Student: The target is an acyl-CoA thioesterase from a Bacteroidales bacterium, with this sequence: MTNPKPHEFFHSIPIQIRFNDIDKLEHVNNSVYQQFYDLGKVDYFDLVLGEHMDWNVEGLVIASISIEFLISIQLHDKIEVRSKVYEIGNKSLKMKQEIFNLTTGTVASTSKSVMVNYSNSQMKTLPIPDKWRERISAYEKDLSF

The starting design is an 88-residue minibinder: LRRRWRGGRMVQIGLLRVLYNVPVDPERGVMVQVQAPVRSPEDEERIRRRAERIAEAAARTGDFEDFRRRIEELAREFGLPADFFEDY

The predicted pose of the binder on its target:
Amino acid sequence: MTNPKPHEFFHSIPIQIRFNDIDKLEHVNNSVYQQFYDLGKVDYFDLVLGEHMDWNVEGLVIASISIEFLISIQLHDKIEVRSKVYEIGNKSLKMKQEIFNLTTGTVASTSKSVMVNYSNSQMKTLPIPDKWRERISAYEKDLSF
Amino acid sequence: LRRRWRGGRMVQIGLLRVLYNVPVDPERGVMVQVQAPVRSPEDEERIRRRAERIAEAAARTGDFEDFRRRIEELAREFGLPADFFEDY
């Protein structure tokens, strides 16, 4: 077995930029980037887990997120959010994401987040279910967890 | 079509959020925004000052992992991640 290839994104969604996302300087406001990444997260887990989370039972919540703002985005740019889980711990997982600007052919932003499995009814963190671990592992074909 | 800044970072650990932007003009100062919702105004100011110093250093070094680590340590010192989950 050769060394794994560099990480590759298998998930992406297009993002519709709204007029209200634009600041007075005609650029997407930095505060809106997190909202774009959140849309990517929801779509990723809906697709990959094949079910909707019920946080009364258990679901992933964001414990931390970091964002790098590389290149400004303009109203008429066509952009997509790309998402990948690159690490699964006992009760947590790490996701990397990027915003790719299709209009300019550049990466406009990158992000990493730690998400934790949490139950509202039990008011505590829980281990990542084996079913979720198996589905994510199957989806992220270039990685071993 | 003109770039406003040549880079920036944001880290959010629980309720502590620190964002900085590096302007295109290197002679302009780094812009830092800090959100640290704690009950004590004295603690809020201490957190803000430390977060600003961490962000300014990160802007000079470009070391994003060190920036994230130091902000995480700051959040833990003041219990901000725990407050996040307790306030749901």

Where do they meet?

Tutor: The binder's first strand pairs with the target strand running from A63 to F69. Nearby on the target are helix residues N30 and Q34, loop residue L25, and strand residues K112 and V116. All the structures here are computed models, so the binding outcomes are predictions, not measurements.

Student: Take the swaps P81Y and F84E, in the binder's C-terminal loop. Neither old residue keeps a steady hold on the target.

Tutor: This mutant is predicted to stabilize the complex and becomes the running best. Y81 lies against the target's A63 and E84 grazes its T125, while binder F85 gains contact with A63 and V116. Binder Q12 also gains a hydrogen bond to target Q34. The tail seems better seated, though neither swap can take sole credit.

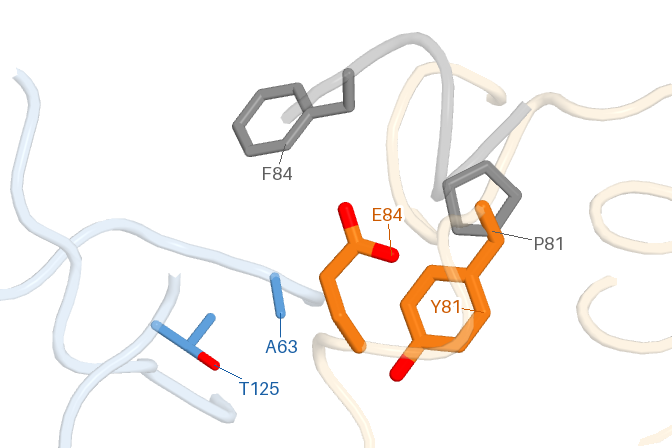
P81Y and F84E near A63 and T125, with the old binder overlaid on the new pose; old side chains are gray, new ones orange and target residues blue. Here and below, any dashes link polar atoms that lie close in one sampled model; the description keeps to bonds found in a majority of the models.

Student: What about N21H? That asparagine, on the binder's second strand, hydrogen-bonds to target N30.

Tutor: Affinity is expected to stay about level, so the running best stands. Histidine keeps the bond and adds packing against N30, while binder Q12 loses its bond to Q34. The gain and loss may cancel.

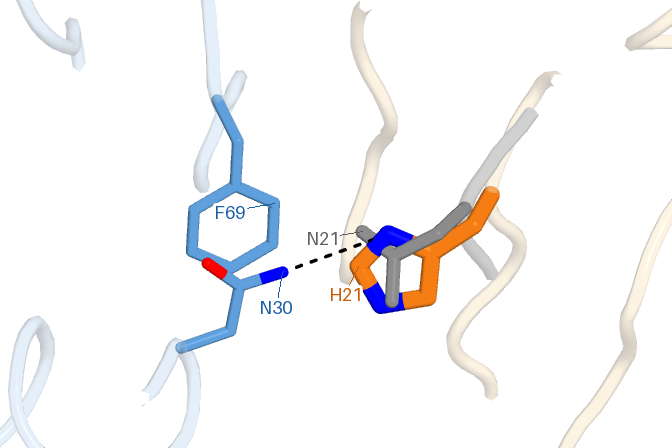
N21H with target N30 and F69.

Student: On the same strand, R17 hydrogen-bonds to target Q34. How does R17L fare?

Tutor: It is predicted to destabilize the complex severely and is dropped. No reliable binding arrangement emerges. Leucine's side chain cannot hydrogen-bond, so losing the link to Q34 is a plausible cause.

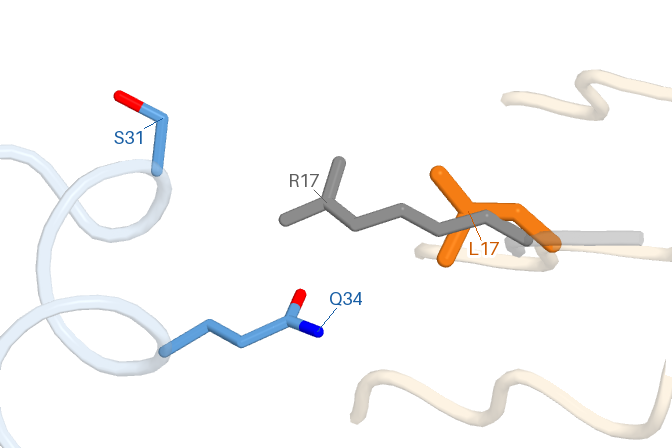
R17L with target S31 and Q34.

Student: And M10G with Q12H? Binder M10 pairs backbones with target I67 and rests against I67 and F69. Q12 pairs with I65, leans on it, and hydrogen-bonds to Q34.

Tutor: Expect a large reduction in affinity; neither swap stays. The binder's placement becomes uncertain. Glycine removes a hydrophobic side chain and tends to loosen strands, but histidine could share the blame.

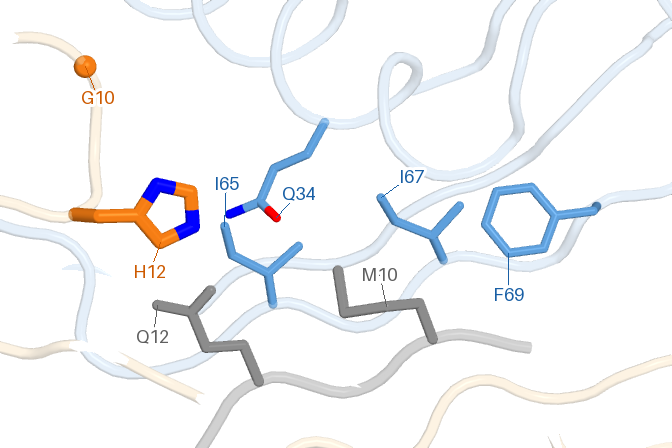
M10G and Q12H, overlaid on the earlier pose, with target Q34, I65, I67 and F69.

Student: Now R4K and A82P, both in binder loops. R4 rests on target L25, and A82 has no lasting contact.

Tutor: The pair is expected to enhance affinity and joins the running best. K4 forms a salt bridge with target D23 and lies against L25 and H27. P82 stays off the target, but binder F85 now reaches target V61. The charge pair could help, as could proline stiffening the tail.

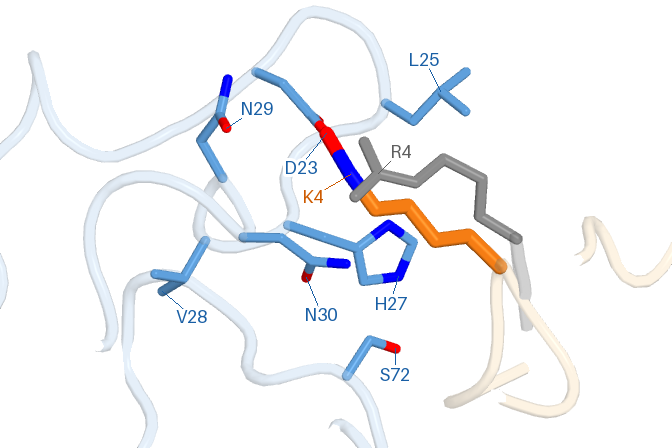
R4K with target D23, L25, H27 and their neighbors.

Student: What of F85L and Y88Q in the tail? F85 covers target V61, A63, V116 and T125, while Y88 skims G89 through S92.

Tutor: The complex is predicted to be about as stable, so the running best is unchanged. L85 contacts target A63 and V114, Q88 brushes G89 and N90, and binder E84 picks up V116. A smaller hydrophobic residue apparently can serve at 85, at least in this combination.

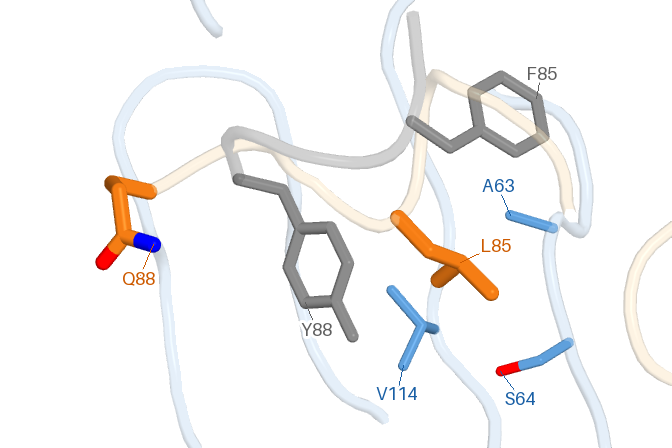
F85L and Y88Q, with the old binder overlaid on the new pose, beside target A63, S64 and V114.

Student: Suppose K4Y comes with R17L. K4 has its salt bridge to target D23 and contacts with L25 and H27, and R17 bonds to Q34.

Tutor: This mutant is expected to reduce affinity and is set aside. Y4 only brushes L25 and L17 only brushes target N30, though binder M10 gains contact with Q34. Both lost polar links may count. The contacts don't explain why the setback is milder than with R17L alone.

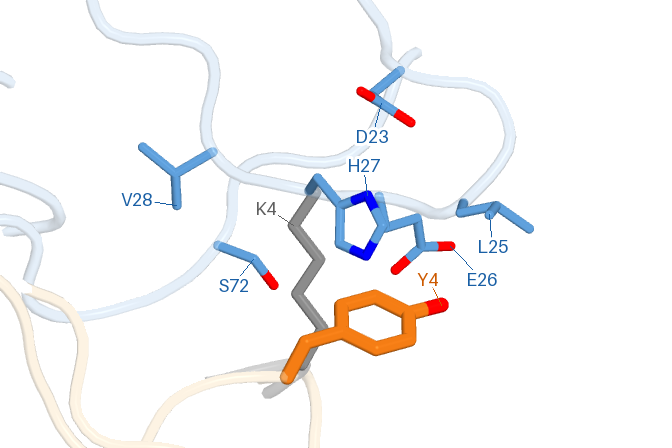
K4Y with target D23, L25, H27 and nearby residues.

Student: G8, on the binder's first strand, pairs backbones with target F69. What does G8A do?

Tutor: It is predicted to stabilize the complex and is carried forward. A8 keeps the backbone bond and adds side-chain contact with F69. Binder F64 gains target E68, while K4 leaves L25 and binder L19 leaves F69. The added methyl probably fills space beside the ring and makes the strand less floppy.

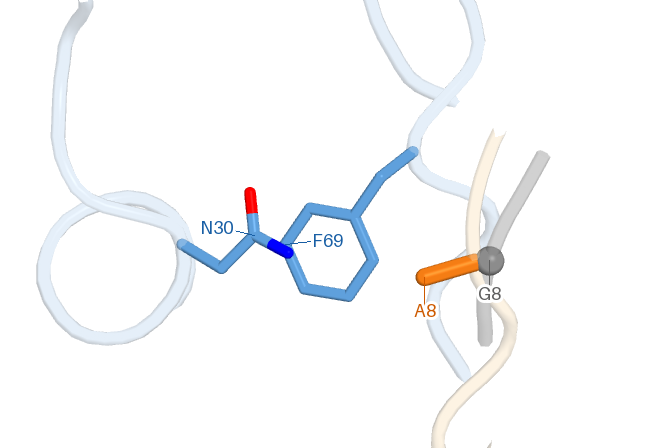
G8A with target N30 and F69.

Student: How about M10Q and F85I? M10 sits on target I67 and F69, and F85 on V61, A63, V116 and T125.

Tutor: Together they are predicted to destabilize the complex, so both are discarded. Q10 keeps the backbone bond but loses the packing, and I85 retains only A63 and V116. Binder R17 also loses its bond to Q34. Reduced hydrophobic cover may outweigh gains elsewhere, including a salt bridge from binder E65 to target K112.

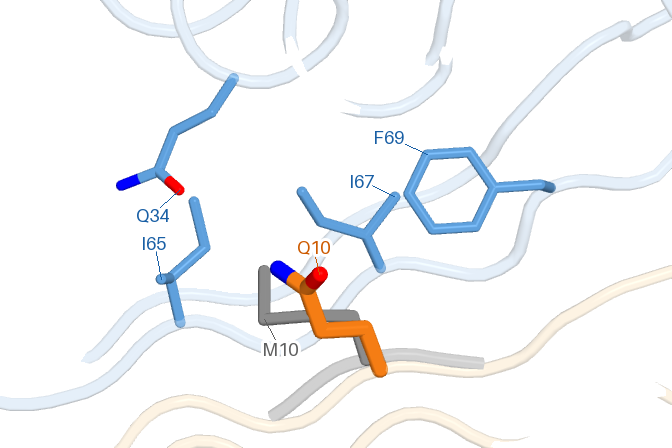
M10Q with target Q34, I65, I67 and F69.

Student: Binder F67, in the second helix, has no persistent target contact. What happens with F67L?

Tutor: Affinity is expected to fall sharply, and the running best holds. The model finds no convincing way to seat the binder. Interface contacts can't account for this; perhaps the ring supports the binder's own fold.

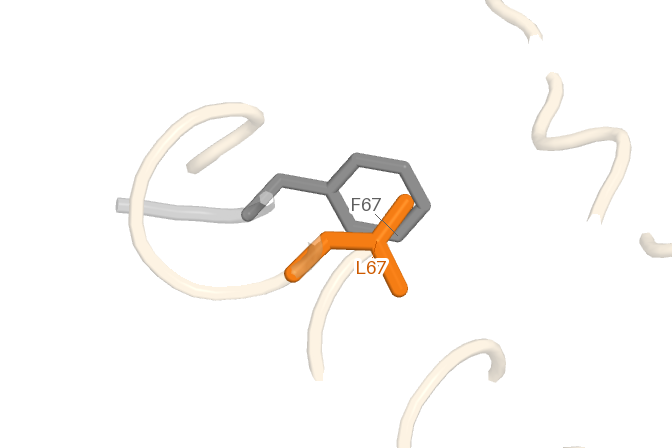
F67L, with no target residue close enough to draw.

Student: Consider R9T and Y88F. Binder R9 forms a salt bridge with target E68, and Y88 rests on V114.

Tutor: This mutant is predicted to destabilize the complex greatly and is not kept. T9 merely skims target I67, E68 and F69, while F88 retains V114 and adds S92. The lost salt bridge is the likelier cause, though the swaps aren't separated.

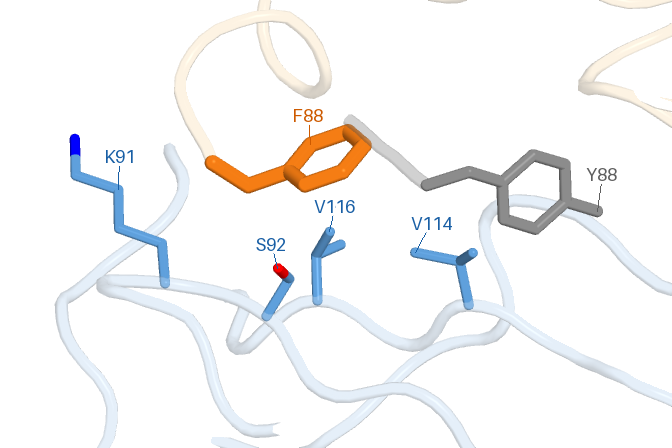
Y88F, with the old binder overlaid on the new pose, beside target K91, S92, V114 and V116.

Student: And F64L? That ring, on the binder's second helix, lies over target S66 and E68.

Tutor: Little change in affinity is expected, so F64 stays. Leucine touches both only lightly, but binder R9 gains packing on E68 and L19 regains F69. Either those compensate or the ring contributes little.

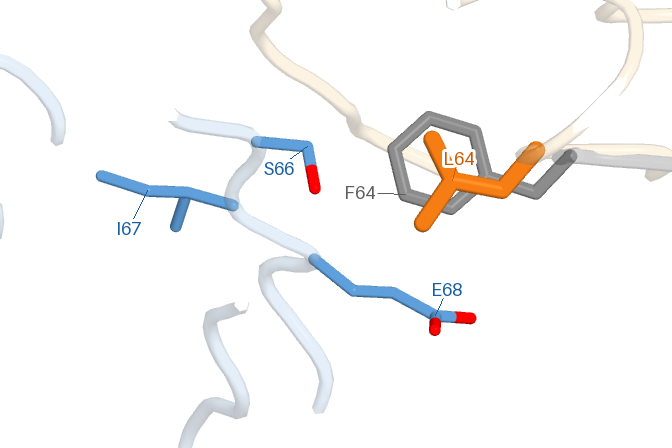
F64L with target S66, I67 and E68.

Student: Take A8D with R9Y. A8 pairs with and leans on target F69, and R9 bridges to E68.

Tutor: A large loss of stability is predicted for the complex, and both are dropped. D8 keeps F69 and adds a hydrogen bond to target N30, while Y9 lies on E68 without a salt bridge. Replacing a positive charge and adding a negative one near E68 probably costs more than the new contacts repay.

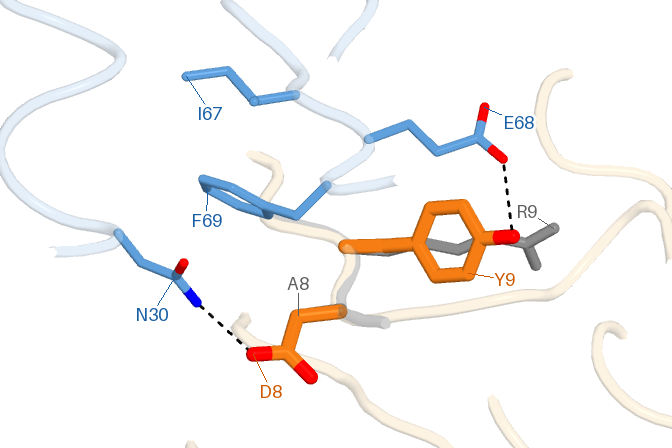
A8D and R9Y with target N30, I67, E68 and F69.

Student: What about A8F and R17Y, where the old residues hold target F69 and Q34 respectively?

Tutor: They are expected to reduce affinity, leaving the running best in place. F8 keeps the F69 contacts, but Y17 has no steady partner and binder M10 loses F69. The binder's N-terminal loop gains target S72, Q74 and D77. The missing Q34 bond fits the other swaps at 17, though the bulkier ring at 8 may also displace M10.

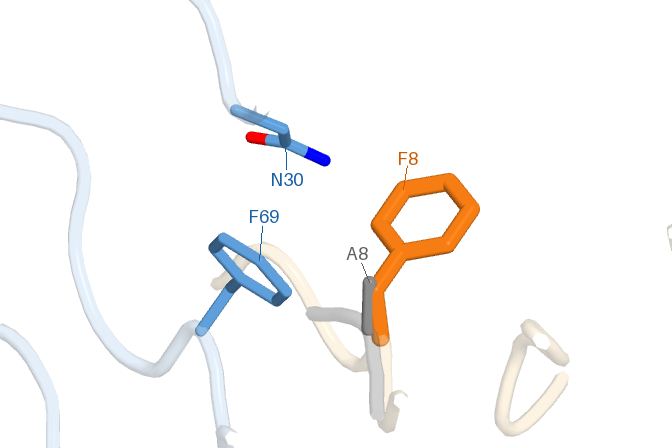
A8F with target N30 and F69.

Student: Now G14F and Y81F, both in binder loops. G14 pairs backbones with target A63, and Y81 rests on that same residue.

Tutor: The pair is predicted to destabilize the complex markedly and is abandoned. No dependable pose remains. Glycine may allow a bend or close approach that phenylalanine cannot, although losing the tyrosine hydroxyl could matter too.

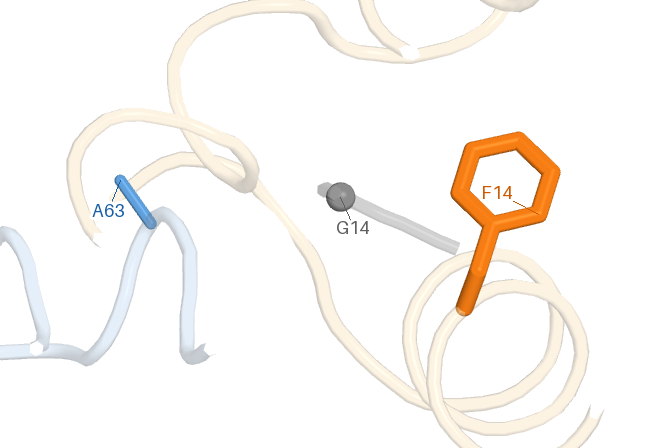
G14F, overlaid on the earlier pose, with target A63.

Student: How do F64P and F85N fare? F64 covers target S66 and E68, and F85 covers V61, A63, V116 and T125.

Tutor: Reduced affinity is expected, so neither is retained. P64 just grazes E68, N85 loses steady contact, and binder Y81 comes off A63. Asparagine likely suits that hydrophobic patch poorly, and proline may disturb the helix.

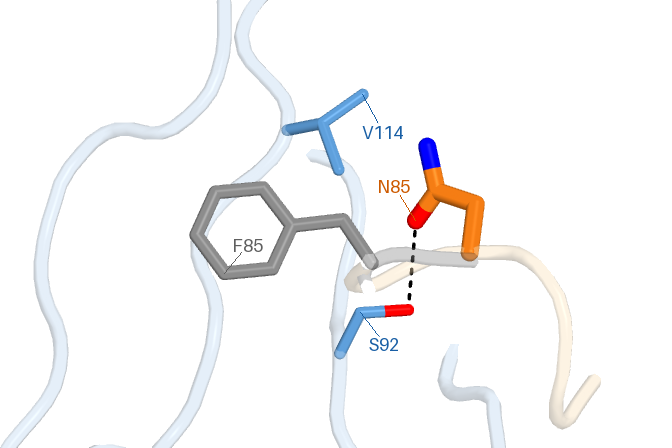
F85N, with the old binder overlaid on the new pose, beside target S92 and V114.

Student: What of G7Y and E86D? G7, on the binder's first strand, brushes target F69, and E86 in the tail has no stable contact.

Tutor: This mutant is predicted to stabilize the complex and becomes the running best. Y7 still only brushes F69, and D86 grazes target K91. Binder D87 now nestles against target G89 and N90 and hydrogen-bonds to the N90 backbone, while M10 loses F69 and Y88 loses V114. The benefit may come indirectly from a repositioned tail, but neither swap is isolated.

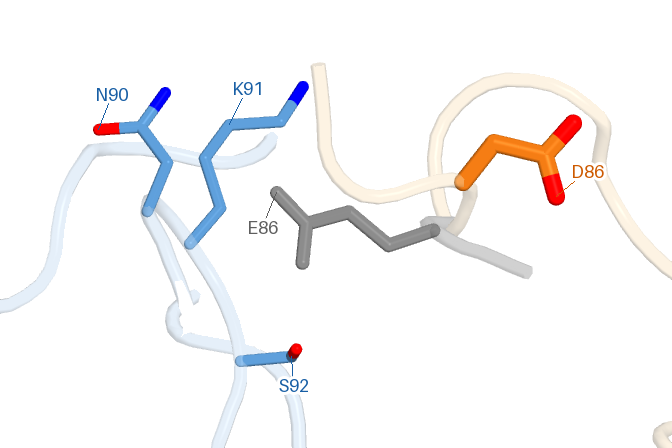
E86D with target N90, K91 and S92.

Student: And I13L with F85M? I13, on the binder's first strand, skims target A63 and S64, while F85 sits on A63, V116 and T125.

Tutor: A steep drop in affinity is expected, and the swaps are rejected. The binder has no trustworthy placement. Leucine favors strands less than isoleucine, and methionine is more flexible than phenylalanine, so either might contribute.

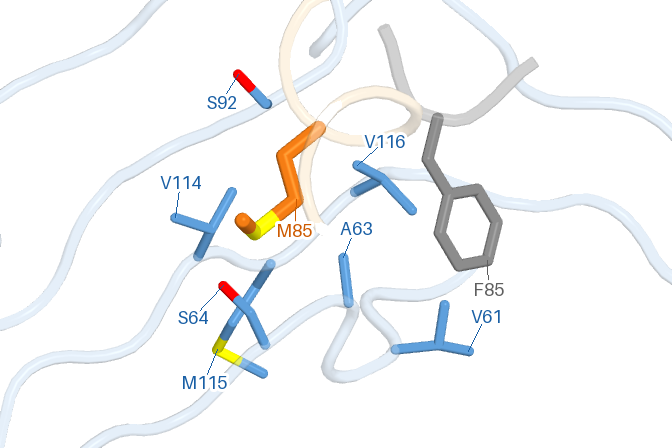
F85M, overlaid on the earlier pose, with target V61, A63, V116 and surrounding residues.

Student: Which design is best overall?

Tutor: The one carrying R4K, G7Y, G8A, P81Y, A82P, F84E and E86D. It is predicted to stabilize the complex greatly relative to the start, with a confidently modeled interface: LRRKWRYARMVQIGLLRVLYNVPVDPERGVMVQVQAPVRSPEDEERIRRRAERIAEAAARTGDFEDFRRRIEELAREFGLYPDEFDDY

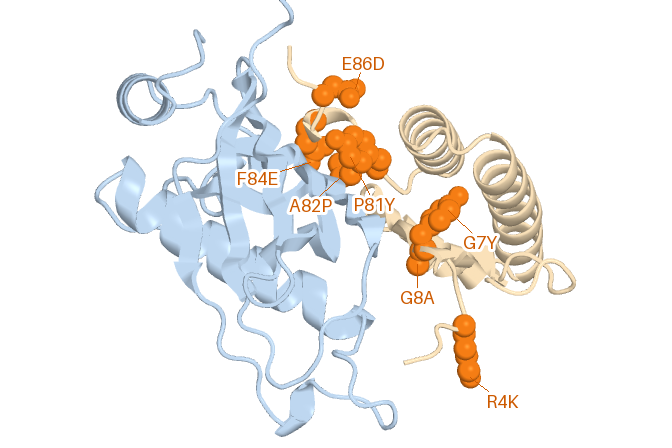
The whole final complex, with the target pale blue, the binder pale orange and side chains that differ from the start as orange spheres.

Student: So what does this target want from a binder?

Tutor: The predictions favor a strand whose positions 8, 10, 12 and 14 pair backbones with target F69, I67, I65 and A63. They favor alanine at 8, a positive arginine at 9 facing E68, hydrophobic methionine at 10 over I67, and arginine at 17 to hydrogen-bond with Q34. The binder's helix adds a hydrophobic residue at 64 over S66 and E68, and an acidic one at 65 facing K112.

In the tail, they favor tyrosine at 81 against target A63, phenylalanine or perhaps leucine at 85 on the patch around A63, and aspartate at 87 hydrogen-bonding along N90 to S92.

They argue against losing the arginines at 9 and 17, or shrinking binder F67 despite its distance from the target. On evidence from paired swaps only, they also discourage an acid at 8, bulk at 14, glycine at 10, and polar side chains at 10 or 85.